User: How can a small protein grip a surface that combines an exposed strand edge, whose backbone needs hydrogen-bond partners, with nonpolar side chains bordered by charges? The target is a bacterial replication terminator protein, and the binder is a 65-residue minibinder.

Target: MEQKEGISLDTLNQGAAVERFNMALQEVLDNIQDPNTDPKKARQVTLKCTIKPDSDRGVGVVIVDVASKLAPIAPFDVRVFLGRGKDGKGYASEYHPNQPALPGTEVKPDNVYKLNKEVQQQ

Starting binder: SDKRDEAIVTFSATEERDDDNDREYTVTLTLTITGDVSAEDATEAISAQFDDEFDRVIGSRDEEE

In silico complex, binder last:
């Protein structure tokens, strides 16, 4: 086992710095494995170290901050019909492209997306 | 086995002086991960770079005397 002289990441603050880094790294690794994210997008862990020396005594303070940058959950889009009912209230209903109009009928905003009837108020 | 298993470390360092002429050195290390890498390899890479960069910043401070 090597003994390092001076400061190292794995011993700084009795291991707290490396522990914070490892927590952020685990967050990144979990994000890489998340099937809702782009597996090819790069992720980042950032370790920021601020050193404030005291010139009078050769003493200083080190501040460590760790952050991660993840790939976002992939966005989705959905098409909706937008309209206004006879009561004058705006409403929306989801458009289903794989559900075309039935034979002899058509999908119309007025009759397809009024599923927010009073029955569903409960 | 291919280039999808990469961990790349980039870093920057800046120096700031506040109103009281105190010096402040900021070292930022960024580990960028593309593909599947092991946590152990990633930690080893950043630790080696941290040790090198921290020593450089401390040595730069001494040059101001």
């Amino acid at each position: 086992m090597e003994q390092k002289e001076g400061i190292s990441l794995d011993t700084l603050n009795q291991g707290a710095a490396v522990e914070r880094f490892n927590m952020a790294l685990q967050e990144v690794l979990d994000n890489i494995q998340d099937p809702n994210t782009d597996p090819k997008k790069a992720r980042q862990v950032t370790l920021k170290c601020t050193i404030k020396p005291d010139s009078d005594r050769g003493v200083g303070v080190v501040i460590v901050d760790v952050a991660s940058k993840l790939a976002p959950i992939a966005p989705f889009d959905v098409r909706v019909f937008l309209g206004r009912g006879k009561d004058g209230k705006g409403y929306a209903s989801e458009y289903h492209p794989n559900q075309p109009a039935l034979p002899g009928t058509e999908v119309k905003p007025d009759n397809v997306y009024k599923l927010n009837k009073e029955v569903q108020q409960q | 086995s291919d280039k999808r298993d990469e961990a790349i470390v980039t870093f920057s360092a800046t120096e700031e002086r506040d109103d009281d002429n105190d010096r402040e050195y900021t070292v930022t290390l960024t580990l960028t991960i593309t593909g599947d890498v092991s946590a152990e390899d990633a930690t080893e890479a950043i630790s080696a770079q941290f040790d090198d960069e921290f020593d450089r910043v401390i040595g730069s401070r001494d040059e101001e005397e």

Advisor: The starting design uses a strand and a helix. Its second strand pairs with the target's backbone from Arg43 to Ile51, while its helix lies across target residues including Leu9, Phe21 and Ile51. All structures and binding outcomes here come from computation, with no experimental measurement behind them. Each candidate is compared with the working design, the best one so far.

User: What does L31T do in the binder's pairing strand?

Advisor: Predicted affinity decreases. Leu31 rests against target Phe21 and forms a backbone hydrogen bond with target Val45. With threonine, no reliable binding arrangement emerges, so the new contacts cannot be described. The shorter, more polar side chain is probably a poor partner for the aromatic ring. Leu31 stays.

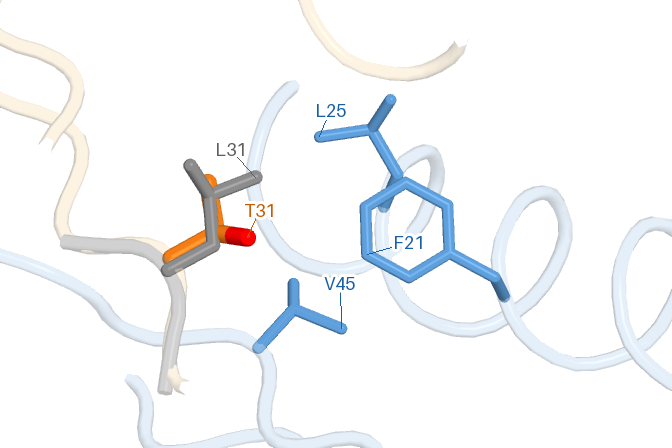
L31T near target Phe21, Leu25 and Val45, with the old side chain gray, the new one orange and target residues blue. Only one of the repeated predictions is pictured each time, with dashes for its possible hydrogen bonds; only those that persist from model to model count as bonds in the text.

User: And I46F, in the helix?

Advisor: Predicted affinity increases. Ile46 contacts only target Phe21, whereas phenylalanine also reaches target Leu9 and Leu47, so the larger ring seems to fill the nonpolar space between them. Elsewhere, binder Ser47 gains a hydrogen bond to target Asp10, and binder Asp51 loses its salt bridge to target Lys4. I46F enters the working design.

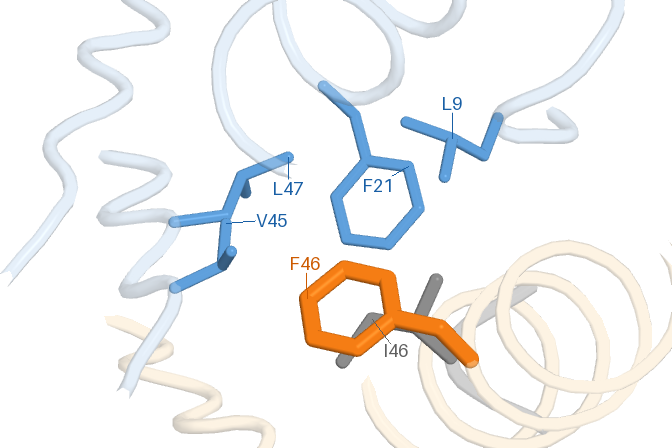
I46F with target Leu9, Phe21, Val45 and Leu47.

User: What about F46L at that same position?

Advisor: Predicted affinity is much lower. Leucine keeps target Leu9 and Phe21 but misses Leu47, and neighboring binder Ser47 loses its contacts with target Leu9 and Asp10. Being nonpolar is apparently not enough: the ring's reach and shape seem to matter. Phe46 remains.

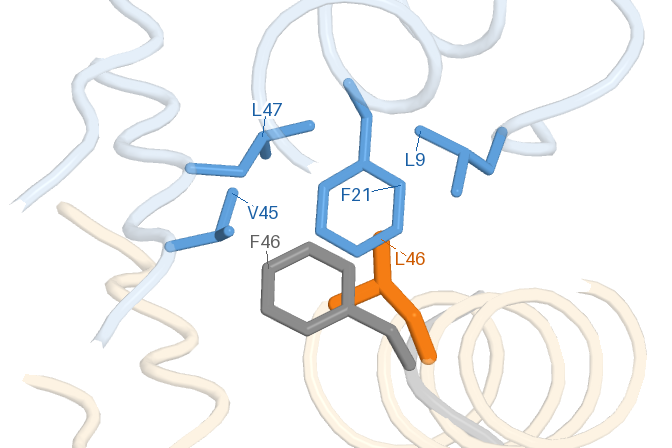
F46L beside target Leu9, Phe21, Val45 and Leu47.

User: How does L29E fare in the strand?

Advisor: It scores below the working design and is dropped. The backbone hydrogen bond to target Leu47 survives, though binder Phe50 loses contact with target Ser8, and binder Arg23 comes close to the like-charged target Arg57. A plausible cost is placing a carboxylate, which prefers water, in nonpolar surroundings.

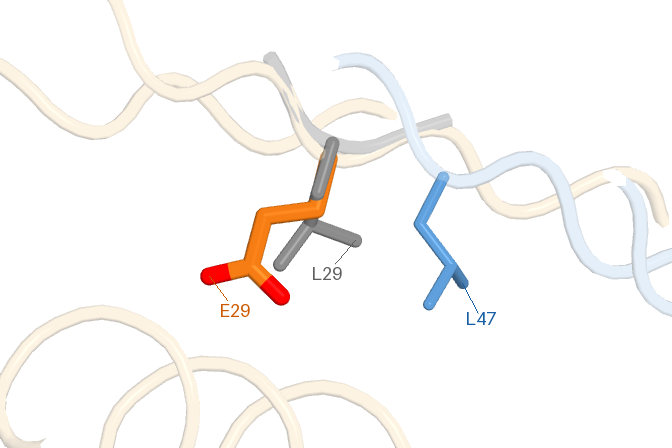
L29E opposite target Leu47.

User: What happens with T34V, farther along the strand?

Advisor: Predicted affinity is essentially unchanged. Threonine and valine have similar branched shapes, and both lie against target Ala42, so the hydroxyl appears to contribute little. Thr34 is retained.

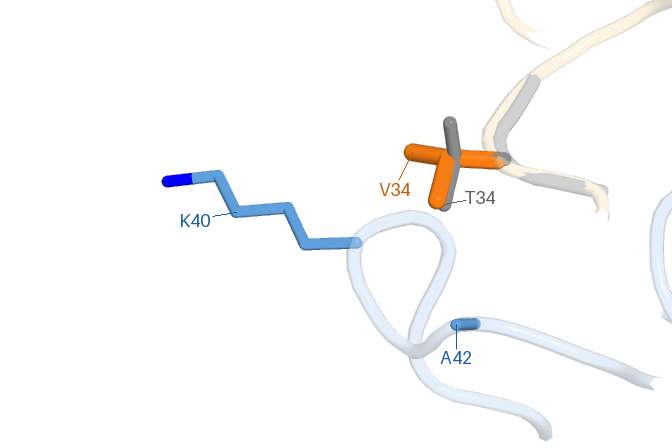
T34V near target Lys40 and Ala42.

User: What does F50Y do in the helix?

Advisor: Predicted affinity decreases sharply. Phe50 nestles among target Ser8, Leu9, Leu47 and Cys49, but tyrosine retains only Leu9. Binder Thr43 and Ser47 lose their hydrogen bonds to target Asn22 and Asp10, although binder Thr26 gains one to target Thr50. The added hydroxyl probably fits badly and shifts the helix. Phe50 stays.

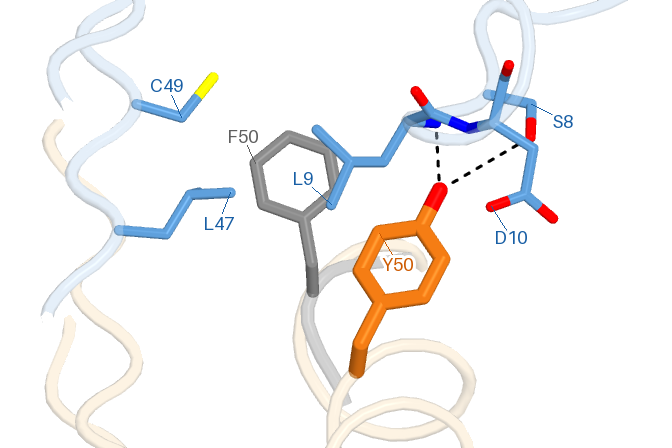
F50Y among target Ser8, Leu9, Asp10, Leu47 and Cys49.

User: And Y25L, early in the pairing strand?

Advisor: Predicted affinity holds about level, so Tyr25 stays. Leucine preserves the backbone hydrogen bond to target Ile51 but gives up the ring's contact with target Pro53, while binder Glu24 forms a salt bridge with target Lys52. Either the changes offset each other or neither matters much.

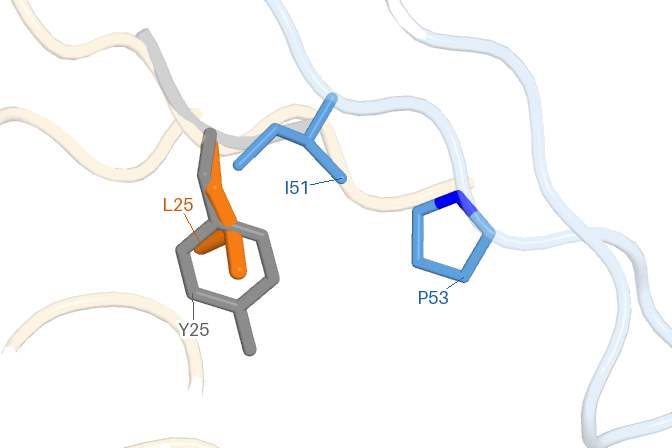
Y25L beside target Ile51 and Pro53.

User: What about F54Y, a helical turn beyond Phe50?

Advisor: It is predicted to diminish binding greatly. Phe54 contacts target Ile7, Cys49, Ile51 and Val62. Tyrosine loses Val62, and the hydrogen bond from binder Thr26 to target Thr50 appears again. So modest a change in contacts hardly explains the drop, but burying a hydroxyl among nonpolar residues could. The mutation is discarded.

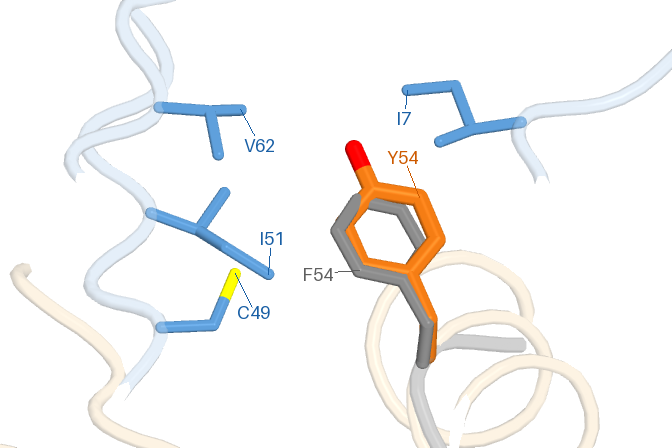
F54Y with target Ile7, Cys49, Ile51 and Val62.

User: How does F54L compare?

Advisor: Predicted affinity is lower than with phenylalanine, which stays. Leucine reaches only target Ile7, and binder Tyr25 comes away from target Pro53, though Thr26 gains the same hydrogen bond. Leucine seems too small for this space. Still, it costs less than tyrosine, suggesting that a gap is better tolerated than a misplaced hydroxyl.

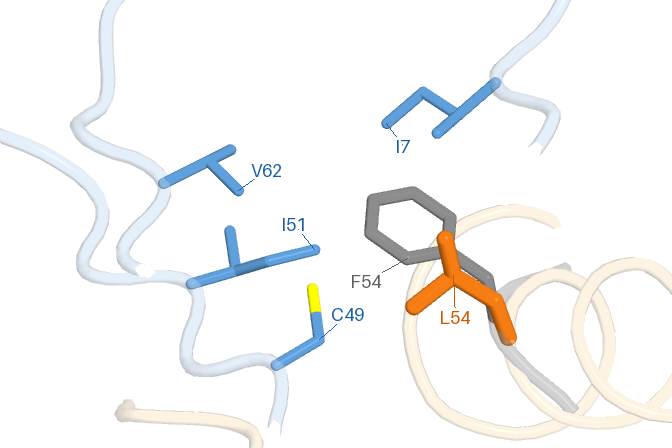
F54L against target Ile7, Cys49, Ile51 and Val62.

User: And F54W?

Advisor: Predicted affinity decreases, leaving Phe54 in place. Tryptophan keeps target Ile7, Cys49 and Ile51 but loses Val62. Binder Tyr25, Ile33 and Phe50 lose touch with target Pro53, Ile32 and Ser8, respectively, while binder Arg23 and Thr26 pick up contacts. These scattered changes suggest that the bulkier ring nudges the whole binder out of position.

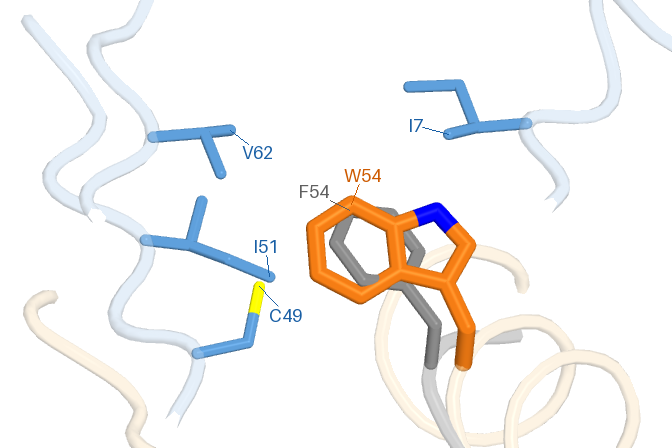
F54W alongside target Ile7, Cys49, Ile51 and Val62.

User: What does E24N do near the start of the strand?

Advisor: Predicted affinity is higher, and E24N joins I46F in the working design. Glu24 lies against target Thr50 and Lys52, with no salt bridge at this stage, and asparagine touches only Lys52. Binder Ser47 also loses its hydrogen bond to target Asp10. The contacts do not explain the gain.

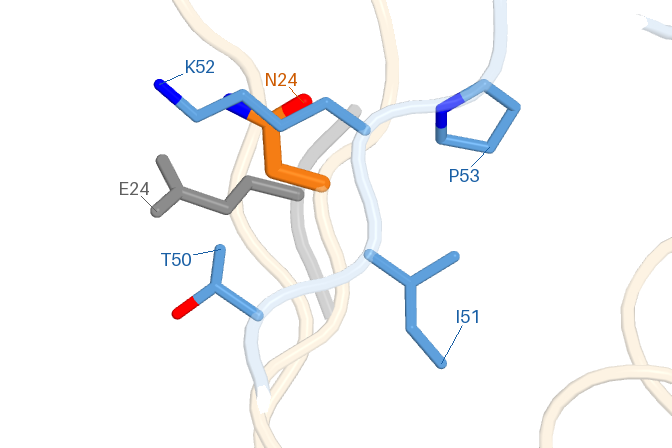
E24N near target Thr50, Ile51, Lys52 and Pro53.

User: Back in the helix, what about F46N?

Advisor: It scores far below the working design and is set aside. Where phenylalanine spans target Leu9, Phe21 and Leu47, asparagine yields no trustworthy model of the complex. A small polar amide presumably cannot cover that patch, consistent with the ring outperforming both isoleucine and leucine.

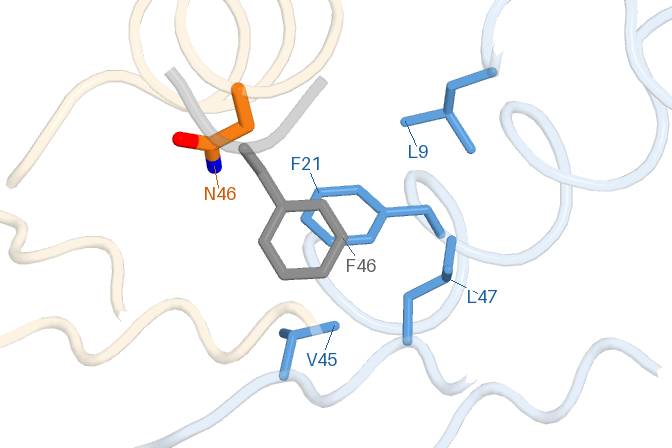
F46N with target Leu9, Phe21, Val45 and Leu47.

User: How does R61I fare, toward the end of the helix?

Advisor: It is predicted to boost binding. Arg61 contacts target Pro53. Isoleucine keeps that contact, adds one with target Arg57, and forms a hydrogen bond to that arginine through its own backbone. Removing a positive charge may let the helix settle closer to it. The working design becomes E24N/I46F/R61I.

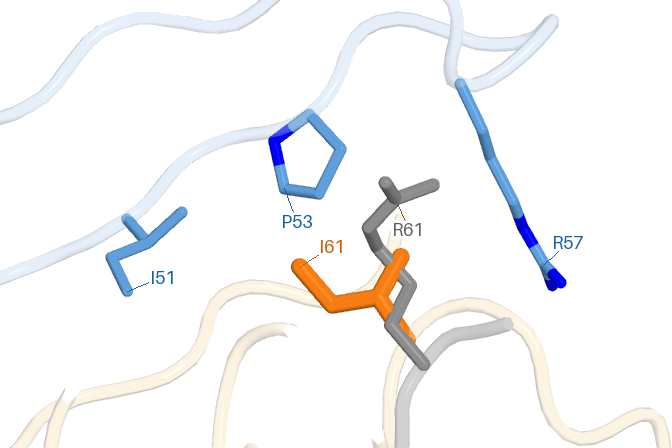
R61I near target Ile51, Pro53 and Arg57.

User: And T30I, midway along the strand?

Advisor: Predicted affinity barely moves. Thr30 touches target Gln44 and hydrogen-bonds to target Thr46, while isoleucine simply rests against both. Added packing may compensate for the missing bond. Thr30 is kept.

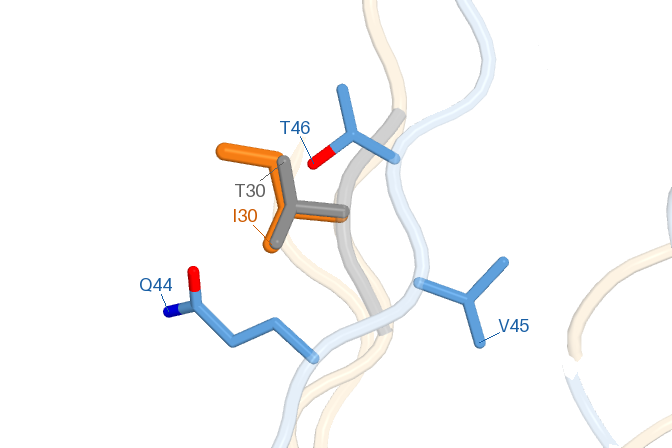
T30I opposite target Gln44, Val45 and Thr46.

User: What happens with R23G, in the same strand?

Advisor: Predicted affinity decreases, so Arg23 stays. Glycine removes a positive charge near target Arg57 and only grazes target Pro53. Binder Ala42 gains contact with target Leu25, but binder Thr26 loses its hydrogen bond to target Thr50, and binder Phe50 loses target Ser8. Glycine's flexibility may loosen the strand enough to outweigh any relief from repulsion.

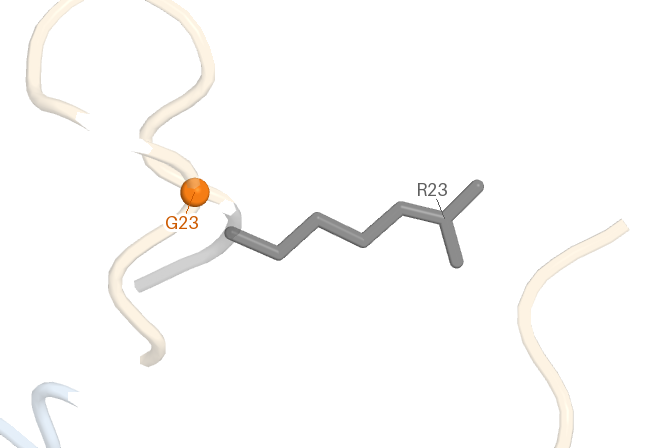
R23G, with no target residue close enough to be drawn.

User: What about V27L?

Advisor: It scores about even with the working design and is not adopted. Either residue forms the backbone hydrogen bond to target Cys49, though with leucine binder Thr26 no longer bonds to target Thr50. The longer side chain finds no new partner on the target.

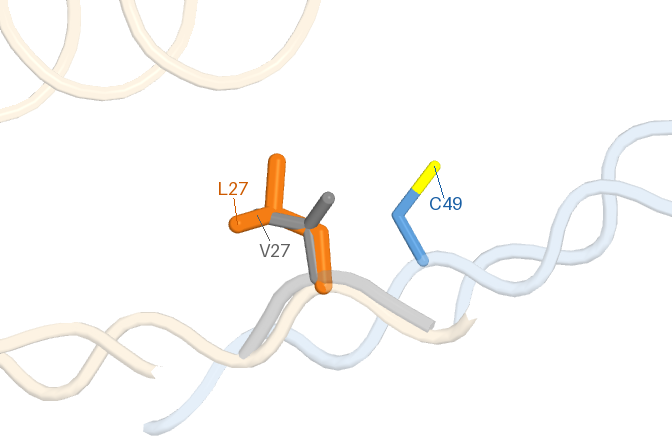
V27L opposite target Cys49.

User: And S47K, in the helix?

Advisor: Predicted affinity is about the same. Ser47 touches target Leu9, and lysine keeps that contact while adding a salt bridge to target Asp10. Charge pairs exposed to water often yield little net benefit, which may apply here. Ser47 remains.

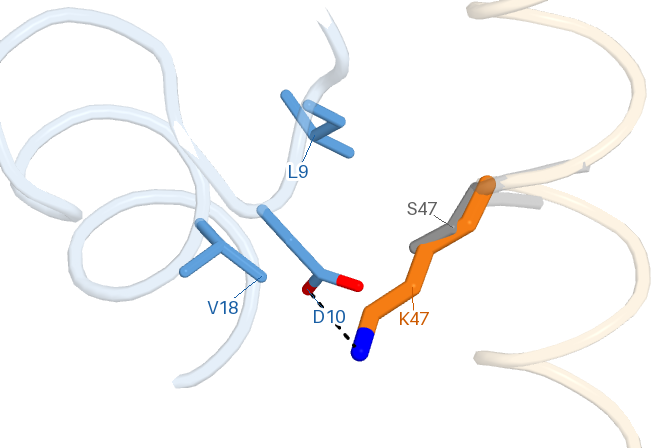
S47K near target Leu9, Asp10 and Val18.

User: What does F50I do?

Advisor: Predicted affinity is far lower, and Phe50 stays. Isoleucine holds target Leu9 but loses Ser8, Leu47 and Cys49. Binder Thr43 and Ser47 slip off target Phe21 and Leu9, while binder Ala42 and Phe54 gain target Leu25 and Ser8. Taken with tyrosine, this suggests that the site needs both a ring's reach and a nonpolar tip.

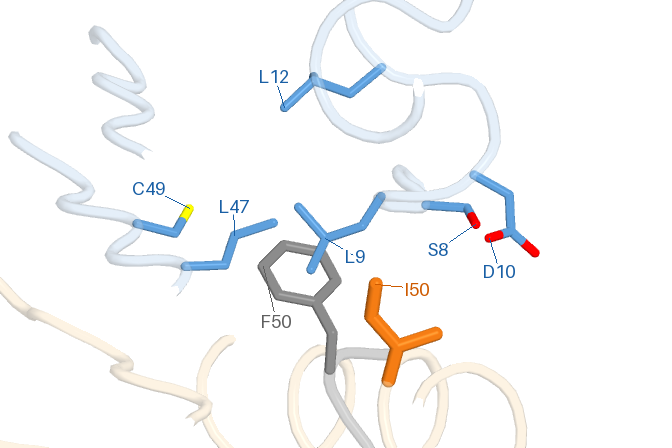
F50I among target Ser8, Leu9, Asp10, Leu12, Leu47 and Cys49.

User: How does T34V fare in the current working design?

Advisor: Again, predicted affinity shows no real change. Thr34 now just brushes target Lys40 and Ala42, and valine sits more fully against Ala42. This peripheral contact seems to count for little, and Thr34 is kept.

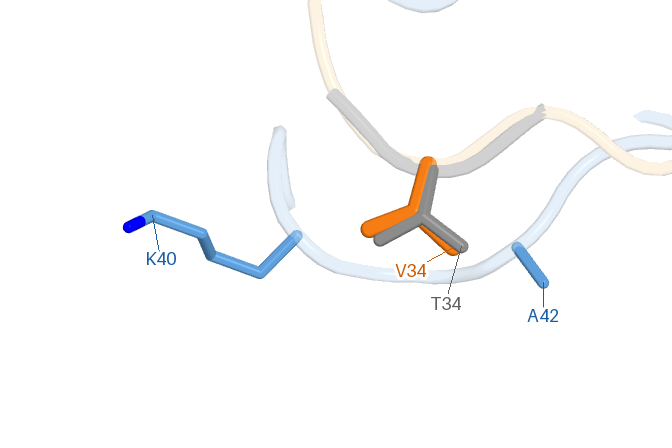
T34V beside target Lys40 and Ala42.

User: Which design comes out best, and what does this target want?

Advisor: The best is E24N/I46F/R61I, with a confidently modelled interface and predicted affinity far above the starting design's.

Final binder: SDKRDEAIVTFSATEERDDDNDRNYTVTLTLTITGDVSAEDATEAFSAQFDDEFDRVIGSIDEEE

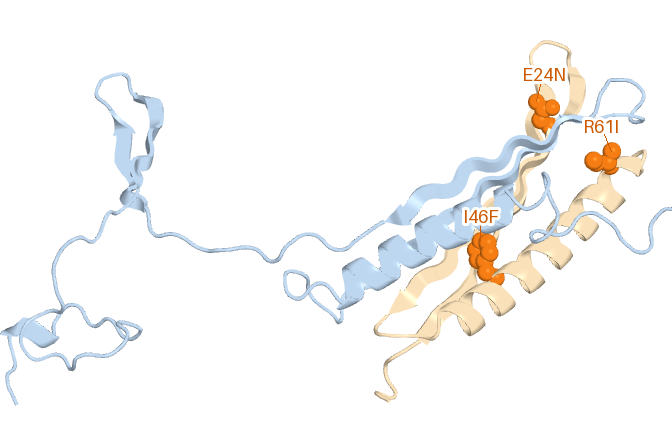
The final complex, with the target pale blue, the binder pale orange and side chains that differ from the start as orange spheres.

The predictions favor a paired strand backed by a row of helical phenylalanines. Binder positions 25, 27, 29, 31 and 33 supply the backbone hydrogen bonds, with leucine preferred over glutamate at 29 and over threonine at 31. Binder Phe46 covers target Leu9, Phe21 and Leu47; Phe50 reaches target Ser8, Leu9, Leu47 and Cys49; and Phe54 meets target Ile7, Cys49 and Ile51.

At the rim, the predictions favor neutral binder residues at two spots: isoleucine at 61, beside target Pro53 and Arg57, and asparagine at 24, for reasons that remain unclear. Positions 25, 27, 30, 34 and 47 tolerate the alternatives tried. The changes they disfavor are smaller side chains at any of the three phenylalanines, tyrosine at 50 or 54, tryptophan at 54, and glycine at 23.